The starting design was an antibody Fv directed against arsenate reductase from Pseudomonadota. Every structure and outcome described here was computed, and none was measured.

Target sequence: MDLTLWHNPRCSKSREAGKLLADRGVAHAIRLYLKEPPSAEEVMGLANRIGRPVSEIVRTKEKAYRALGLAAADDAALAMAISETPVLLERPILDDGRRAVIGRPPEDILTLN

Starting design: VH: QVQLQESGPGLVKPSETLSLTCTVSGFSLSRSLVHWVRQAPGKGLEWLGVIIGLGNTKYNTPFTSRLTISVDTSKNQFSLKLSSVTAADTAVYYCARSLTTYLPHWGQGTLVTVSS VL: EIVLTQSPDFQSVTPKEKVTITCRASQSDDINIHWYQQKPDQSPKLLIKHDSTLESGIPSRFSGSGSGTDFTLTINSLEAEDAATYYCQQSDKYPVTFGQGTKLEIK

The predicted pose of the binder on its target:
């Protein structure tokens, strides 16, 4: 299983998740999702692997969240919004292709066996 | 339906070990965080620690030398052991489950009194 | 450690009044605040998650707001059943911390 860390280098929690993996010698790929935005289908898949609706992986504090009226949006609309405005994606996320975990706090990535 | 239920002795003598069990159902143990939180009579909520999935633990700083949180997956049980108790450890003890940063599911709590 | 300081510690309020409870975080490191209601002899009950998102089944008179270090829980048109102790909480950084609580009583 190949691990992928969905990563924003400007986010302290995302950097800390990376450090946790490095300190433990855990090989993983880095997905810089702000430079390589996910498709809406990728967002839906990520939410499914986390086991939560898309509304639980969107950053509600972002200006775009309110500007786009996302409080009333369904999962499909949220996934599209994240794909078009990737700053909306919650991070970090550790993903093994079958399951995924949001690392907030970063130590929670350790629930991914 | 997510359920958590604390159990254990209601009275513990000073210097002994407080031992509690949280019996759970309705969720995946490996994908969940189970927290222990206590509340002394008339006081606020105090977080004790968490078990992350099936083995990694994090304890609040004052308890690192006295606290052990563990899981027995065959019994769907989480355990809390707090050694060397004093009257200051008298409290209602809760277990609570999270998937993320908030705690939507709480047990009913069990009062433990530390007294001679 | 992120310390959460609530204000006020205690407030006696009249039904139908607007009540505001504040929670101040000691650091502004991109934290989310969640709010709980606790009635006597009961477990805490989640009201608001992620600063402002109402938990399913919670009356719309409850709302949350805030950013940075300053967060508020607002009860518009207080009802008698809202007499309780309220706590804010974060777990974006271990240890998980709660505010010290705000007790609301009805006059």
């Amino acid at each position: 299983m190949d691990l992928t860390l969905w990563h924003n280098p400007r986010c302290s929690k995302s950097r800390e998740a990376g450090k946790l993996l490095a300190d433990r010698g855990v090989a993983h790929a880095i997905r810089l999702y702000l430079k390589e935005p996910p498709s809406a289908e990728e967002v839906m898949g990520l939410a499914n692997r986390i086991g939560r609706p898309v509304s639980e992986i969107v950053r509600t504090k972002e200006k775009a969240y309110r500007a786009l009226g996302l409080a009333a949006a369904d999962d499909a609309a949220l996934a599209m919004a994240i794909s078009e405005t990737p700053v909306l994606l919650e991070r970090p996320i550790l993903d093994d292709g079958r399951r995924a975990v949001i690392g907030r706090p970063p130590e929670d990535i350790l629930t991914l066996n | 339906q997510v359920q958590l239920q604390e159990s254990g002795p209601g009275l513990v003598k000073p210097s002994e070990t407080l031992s509690l069990t949280c019996t759970v159902s309705g969720f995946s143990l490996s994908r969940s965080l189970v927290h222990w939180v206590r509340q002394a009579p008339g006081k606020g909520l105090e977080w004790l620690g968490v078990i992350i999935g099936l083995g990694n633990t994090k304890y609040n700083t004052p308890f690192t030398s006295r606290l052990t949180i563990s899981v027995d997956t065959s019994k769907n049980q989480f355990s809390l052991k707090l050694s060397s108790v004093t009257a200051a450890d008298t409290a209602v003890y809760y277990c609570a489950r999270s998937l993320t940063t908030y705690l939507p599911h709480w047990g009913q709590g069990t009062l433990v009194t530390v007294s001679s | 450690e992120i310390v959460l300081t609530q204000s006020p510690d205690f407030q006696s309020v009249t039904p139908k009044e607007k009540v505001t409870i504040t929670c101040r975080a000691s650091q502004s490191d991109d934290i989310n605040i969640h709010w709980y209601q606790q009635k006597p002899d009961q477990s805490p009950k989640l009201l608001i998650k992620h600063d402002s998102t109402l938990e399913s089944g919670i009356p719309s008179r409850f709302s949350g707001s805030g950013s940075g270090t300053d967060f508020t829980l607002t009860i518009n048109s207080l009802e008698a059943e809202d007499a309780a102790t309220y706590y804010c909480q974060q777990s974006d950084k271990y240890p998980v911390t709660f505010g010290q609580g705000t007790k609301l009583e009805i006059k």

Numbering runs sequentially along each chain. Antibody residues are marked VH or VL, and unmarked residues belong to the target.

The Fv sat across a highly charged surface. VL Asp30 and VL Asp92 met basic residues around Arg104, while VL Asp51 paired with Lys61. VH Leu33, VH Asn56, VH Lys58 and VL Tyr94 lay along the stretch from Pro105 to Leu110. VH Tyr102 and VL Lys49 reached Glu56, and VH Arg31 rested against Arg99.

The first trial, VL Asp30Thr, changed a CDR-L1 aspartate that formed salt bridges with Arg59, Arg91 and Arg104, along with backbone hydrogen bonds to Lys13 and Arg104. It was predicted to be severely damaging. No reliable pose emerged, probably because a neutral threonine could not offset the clustered positive charges.

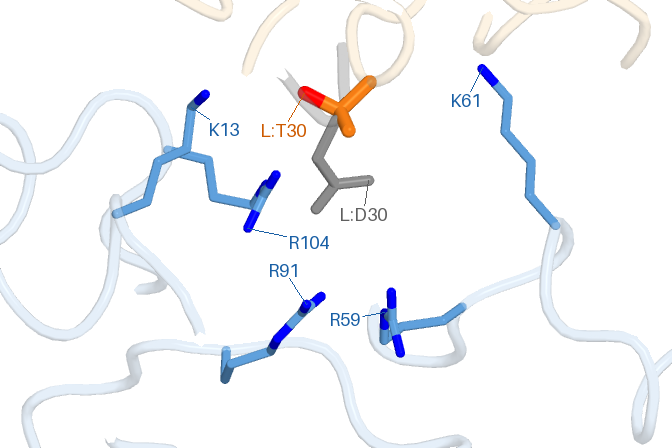
VL Asp30Thr near Arg59, Arg91 and Arg104, with the old side chain gray, the new one orange and target residues blue. The close-ups each come from a single predicted structure, whose polar contacts are dashed; the description keeps to bonds found in a majority of the models.

VH Tyr102Glu replaced a CDR-H3 tyrosine that hydrogen-bonded to Arg52 and Glu56. The variant was predicted to bind more weakly than the start. Glutamate paired with Arg52 but lost the bond to Glu56, suggesting that a neutral hydroxyl served these oppositely charged neighbours better than an acid did.

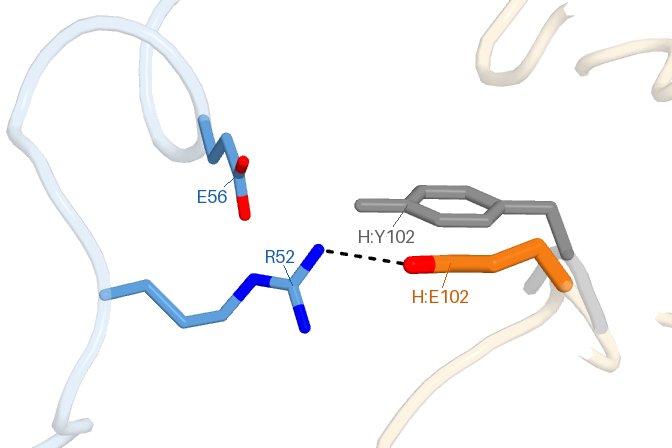
VH Tyr102Glu beside Arg52 and Glu56.

In CDR-H1, VH Arg31Asn altered the arginine lying against Arg99. This mutation was predicted to be beneficial, and the variant became the working design. Asparagine kept the packing and added a hydrogen bond to Arg99, so the gain likely came from exchanging charge repulsion for a compatible polar contact.

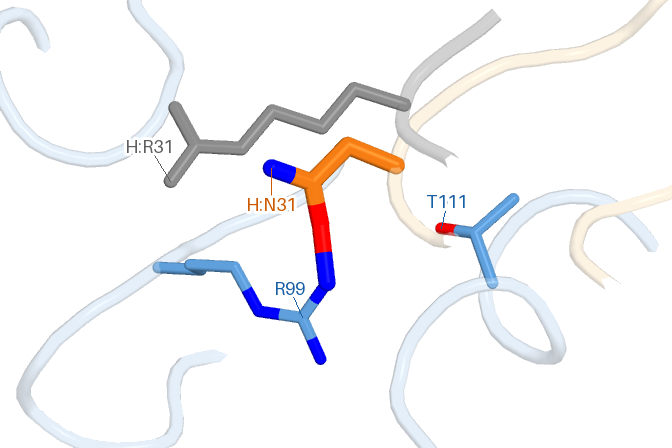
VH Arg31Asn with Arg99 and Thr111.

The next trial combined VH Gly53Glu/VL Asp30Gly/VL Asn32Ser. The glycine had grazed Thr111, the aspartate had engaged the arginine cluster, and the asparagine had brushed Lys61 and Arg104. The set was predicted to be strongly deleterious, and the Fv could not be placed with confidence. Loss of the aspartate was the likeliest cause, given the first trial, although the effects were not separated.

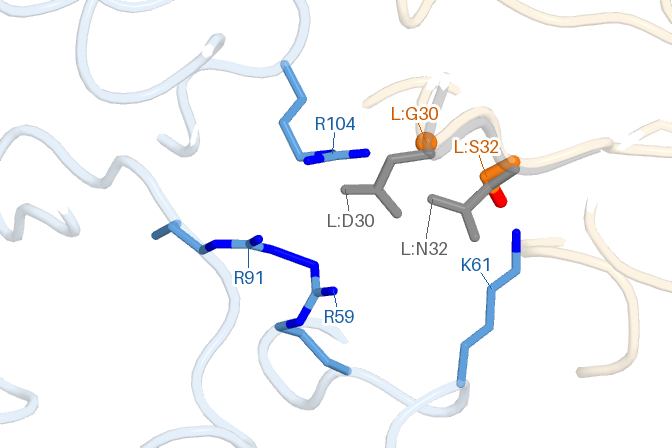
VL Asp30Gly/VL Asn32Ser, laid onto the earlier design's pose, near Arg59, Lys61, Arg91 and Arg104.

VL Asp92Phe exchanged the CDR-L3 aspartate that formed a salt bridge with Arg104. Predicted binding was far weaker, with no dependable pose. An aromatic ring could not supply the missing negative charge, and its bulk may also have been hard to accommodate.

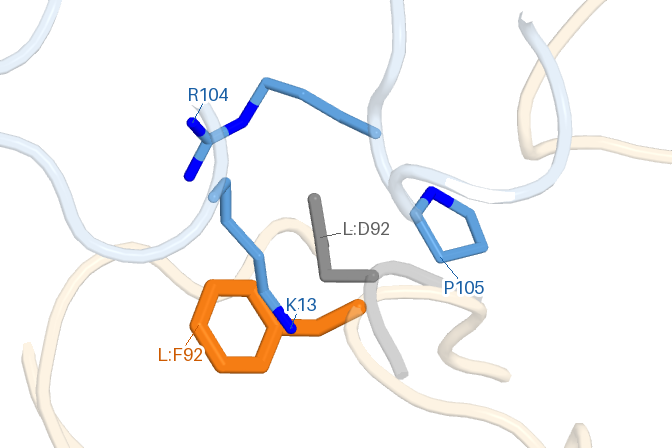
VL Asp92Phe with Lys13, Arg104 and Pro105.

VH Ser30Arg/VH Ser32Thr/VL Asn32Ser changed residues with only glancing contacts: both serines with Thr111, the first also with Arg99, and the asparagine with Lys61 and Arg104. The combination was predicted to be damaging. The new residues still skimmed Thr111 and Lys61 but no longer reached Arg99 or Arg104. Such faint differences did not clearly explain the result.

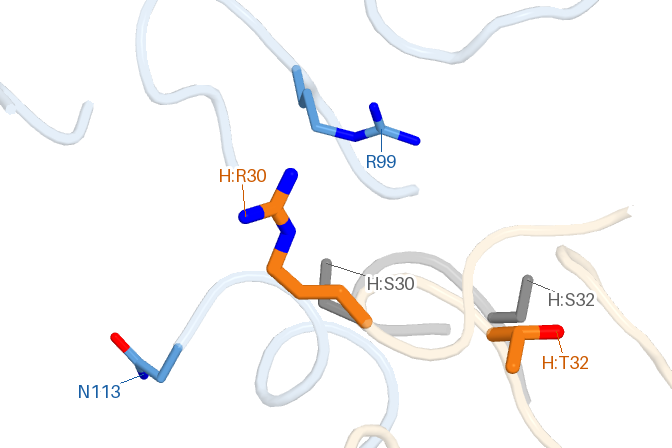
VH Ser30Arg/VH Ser32Thr near Arg99 and Asn113.

VH Leu33Arg replaced a CDR-H1 leucine packed against Asp108 and Thr111. It was predicted to be neutral and was not kept. Arginine formed a salt bridge with Asp108, and VL Asp29 gained one with Lys13, but packing on Leu110 and Arg99 was lost elsewhere. The gains and losses may have cancelled.

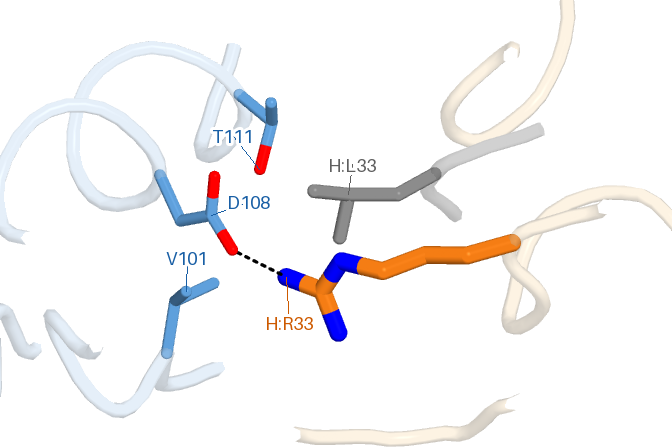
VH Leu33Arg with Val101, Asp108 and Thr111.

VH Gly55Arg added a side chain at a CDR-H2 position with no consistent target contact. Predicted to bind more tightly, this variant became the working design. The arginine only brushed Asn113, while VH Ile52 gained packing against Asp108. The benefit may therefore have been indirect, arising from how the loop settled.

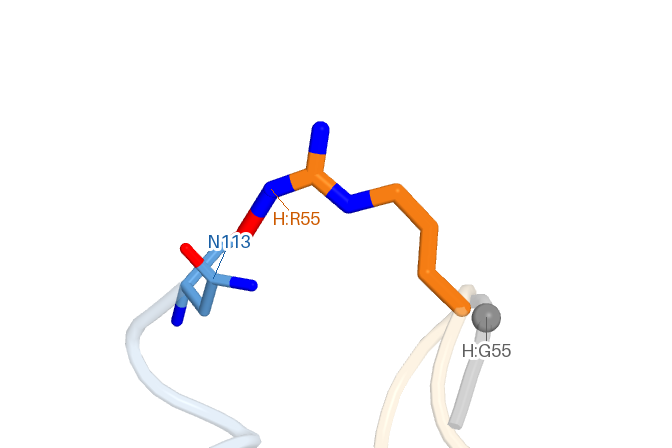
VH Gly55Arg beside Asn113.

VH Ile52Thr then changed that isoleucine, which lay against Glu107, Asp108, Leu110 and Thr111. The mutation was predicted to be highly damaging. Threonine retained only the Thr111 contact, and VH Leu33 and VH Asn56 also lost their packing on this helix. The larger, nonpolar isoleucine apparently supported a whole patch of contacts.

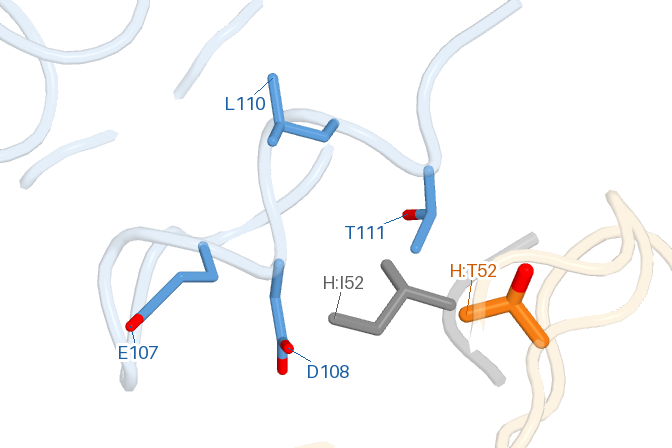
VH Ile52Thr with Glu107, Asp108, Leu110 and Thr111.

VH Leu33Glu/VL Ser91Thr/VL Tyr94Arg came next. The leucine had rested on Asp108 and Thr111, and the serine had grazed Arg104 and Pro105. The tyrosine had packed against Pro105 and Glu107 while hydrogen-bonding to Asp108. This variant was predicted to bind much more weakly. VL Arg94 formed salt bridges with Glu107 and Asp108, but VH Glu33 brought a like charge close to Asp108, and VH Ile52 lost some packing. Repulsion and poorer fit plausibly outweighed the new ion pairs, though no single mutation could be blamed.

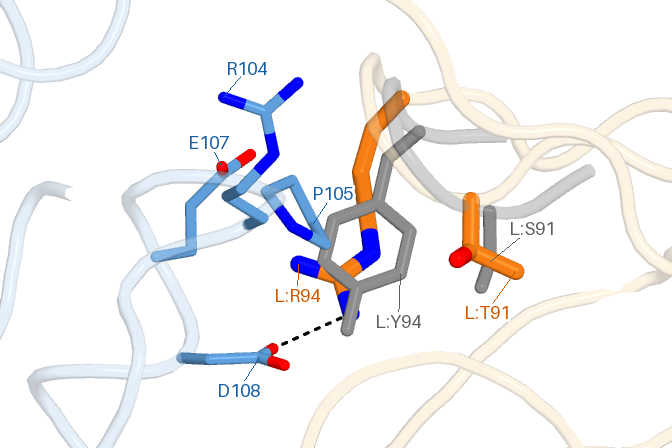
VL Ser91Thr/VL Tyr94Arg near Arg104, Pro105, Glu107 and Asp108.

VH Thr101Gln lengthened a CDR-H3 residue that leaned on Arg104. It was predicted to be advantageous and joined the working design. Glutamine leaned on the same arginine, so the contacts left the gain unexplained.

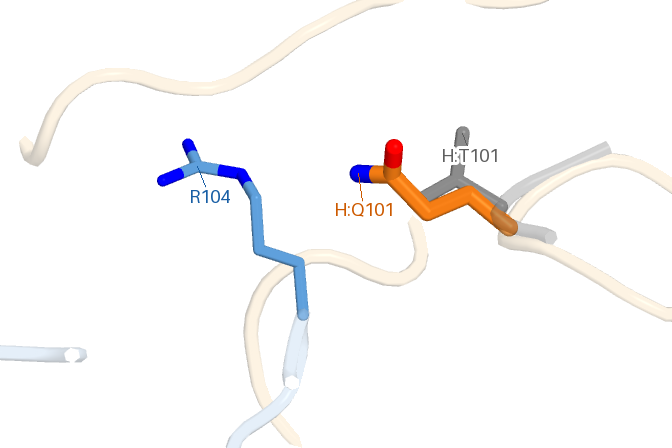
VH Thr101Gln beside Arg104.

VL Asp92Arg reversed the charge of the CDR-L3 partner of Arg104. The predicted effect was severely deleterious, and no trustworthy pose was obtained. Repulsion may have contributed, but the similar outcome with uncharged phenylalanine pointed to loss of the small acidic side chain as the common cause.

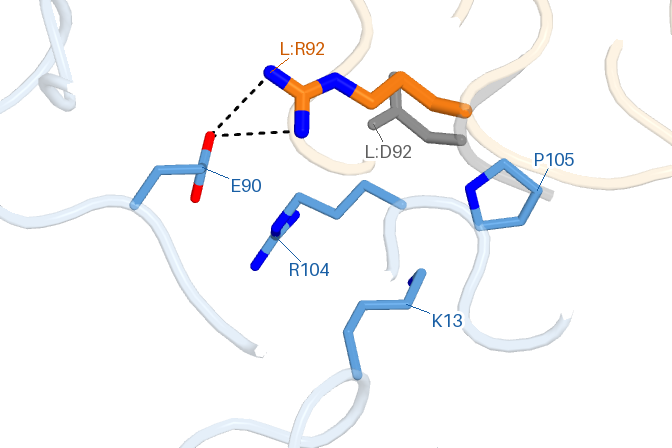
VL Asp92Arg with Lys13, Glu90, Arg104 and Pro105.

VL Tyr94Asp replaced the CDR-L3 tyrosine that contacted Pro105, Glu107 and Asp108. The variant was predicted to bind far more weakly and had no well-defined pose. Aspartate presumably gave up the ring's packing surface while bringing negative charge toward an already acidic patch.

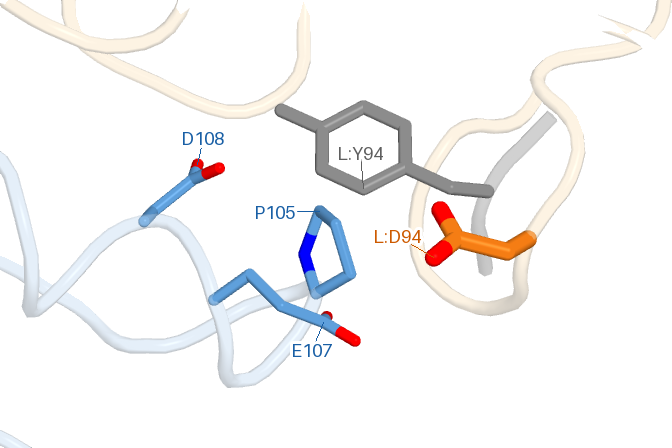
VL Tyr94Asp near Pro105, Glu107 and Asp108.

VH Ser98Lys/VH Thr100Pro/VL Asn32Tyr altered CDR-H3 and CDR-L1 together. The serine had made no lasting contact, the threonine had skimmed Arg52, Glu56 and Ile102, and the asparagine had brushed Lys61. The set was predicted to be beneficial and was carried forward. VH Lys98 paired with Asp108 and hydrogen-bonded to the Arg104 backbone, while VH Pro100 packed against Glu56 and Ile102. VL Tyr32 lay against Lys61 and Arg104, with hydrogen bonds to Glu90 and the Thr60 backbone. Together these fuller contacts probably outweighed losses elsewhere, including those between VH Asn31 and Arg99.

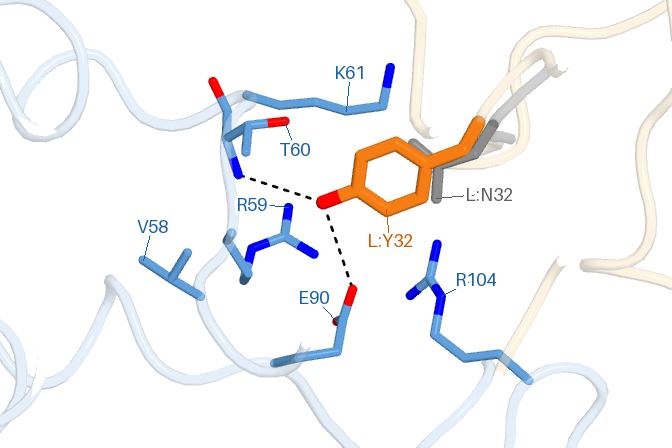
VL Asn32Tyr among Thr60, Lys61, Glu90 and Arg104.

VL Lys93Asp reversed a CDR-L3 charge that only just reached Pro105. It was predicted to be tolerated, without benefit, and was not adopted. The aspartate sat near the like-charged Glu16, and backbone hydrogen bonds from CDR-L1 to Lys13 disappeared, suggesting that this edge of the interface was forgiving.

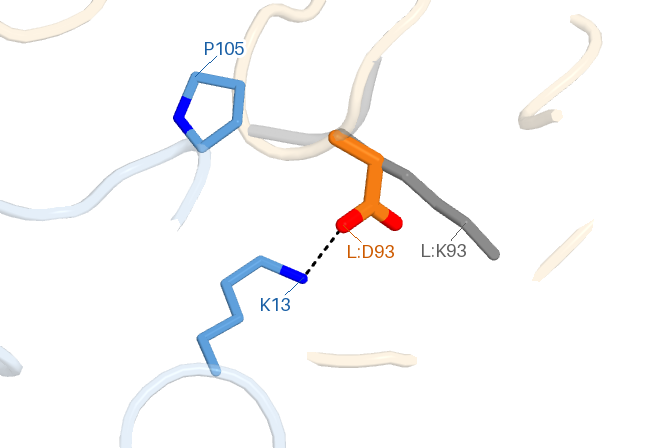
VL Lys93Asp with Lys13 and Pro105.

VH Leu29Val shortened a CDR-H1 residue that had no persistent contact with the target. Predicted binding was about the same, so the leucine stayed. Valine also stood clear of the target. VH Asn31 regained its contacts with Arg99 as VH Ser30 lost a backbone hydrogen bond there, perhaps an even exchange.

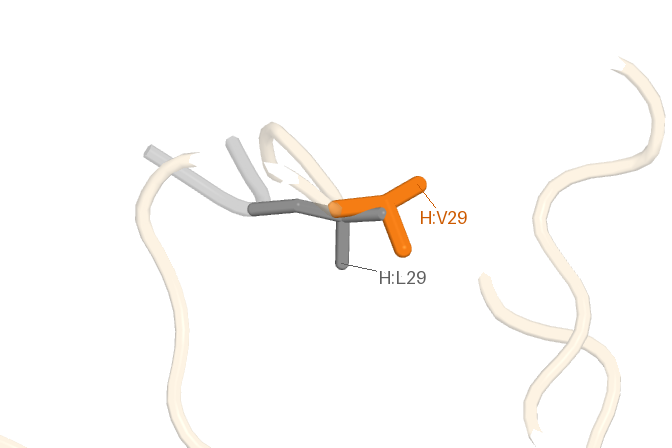
VH Leu29Val, with no target residue close enough to be drawn.

VL Tyr32Gln replaced the recently added tyrosine that touched Thr60, Lys61, Glu90 and Arg104. The mutation was predicted to be neutral, and the working design kept tyrosine. Glutamine preserved only the hydrogen bond to Glu90, and a few neighbouring contacts lapsed, while VL His50 gained a bond to Glu56. The ring therefore seemed unnecessary for the earlier combined gain.

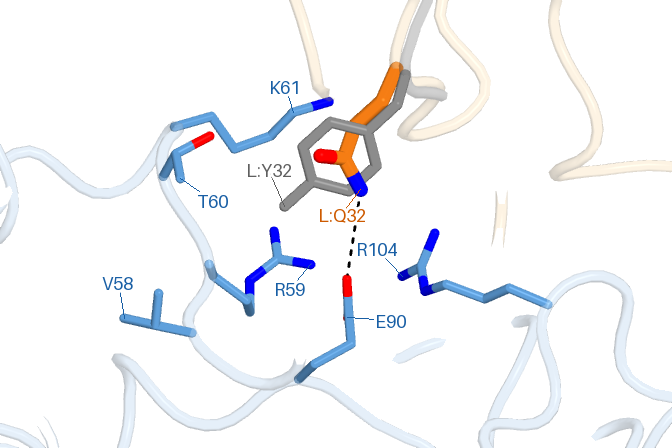
VL Tyr32Gln among Thr60, Lys61, Glu90 and Arg104.

VL Asp30Gln put an amide in place of the carboxylate bridging Arg59, Arg91 and Arg104. It was predicted to be strongly damaging, leaving no reliable pose. Glutamine could offer hydrogen bonds but, like threonine and glycine, carried no negative charge, which appeared to be what this site required.

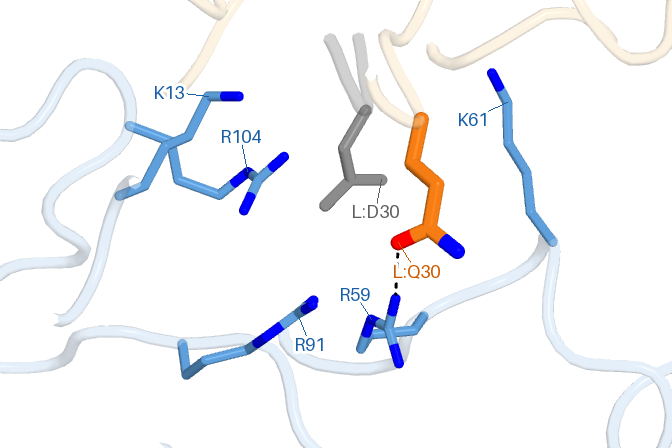
VL Asp30Gln near Arg59, Arg91 and Arg104.

The best design overall carried VH Arg31Asn/VH Gly55Arg/VH Ser98Lys/VH Thr100Pro/VH Thr101Gln/VL Asn32Tyr. It was predicted to bind far more tightly than the start, with a confidently modelled interface.

Final design: VH: QVQLQESGPGLVKPSETLSLTCTVSGFSLSNSLVHWVRQAPGKGLEWLGVIIGLRNTKYNTPFTSRLTISVDTSKNQFSLKLSSVTAADTAVYYCARKLPQYLPHWGQGTLVTVSS VL: EIVLTQSPDFQSVTPKEKVTITCRASQSDDIYIHWYQQKPDQSPKLLIKHDSTLESGIPSRFSGSGSGTDFTLTINSLEAEDAATYYCQQSDKYPVTFGQGTKLEIK

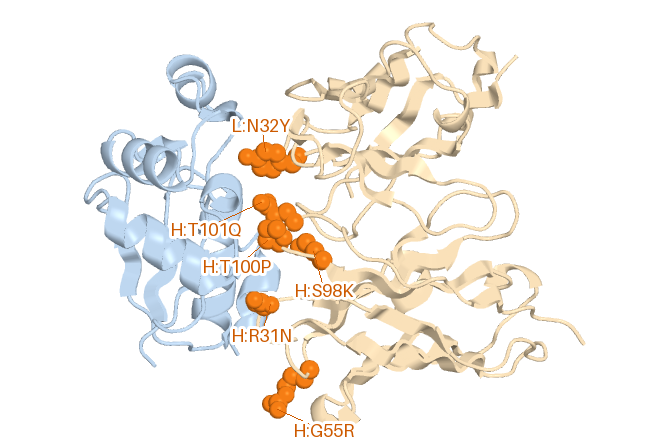
The whole final complex, with the target pale blue, the binder pale orange and side chains that differ from the start as orange spheres.

Against this target, the predictions favored aspartates at VL 30 and VL 92 to meet the arginines around Arg104. Along Pro105 to Thr111, they favored the nonpolar bulk of VH Ile52 and the ring and hydroxyl of VL Tyr94. Tyrosine suited VH 102 beside Glu56, and neutral asparagine suited VH 31 better than arginine did. They also preferred VH Arg55 and VH Gln101, for less evident reasons, and VH Lys98 with VH Pro100 alongside a tyrosine or glutamine at VL 32 that could reach Glu90. The changes to avoid were removing either key aspartate, shrinking the main packing residues, and placing like charges beside Arg99 or Asp108. A new salt bridge brought no predicted gain when it came at the expense of packing across the Glu107 to Thr111 helix.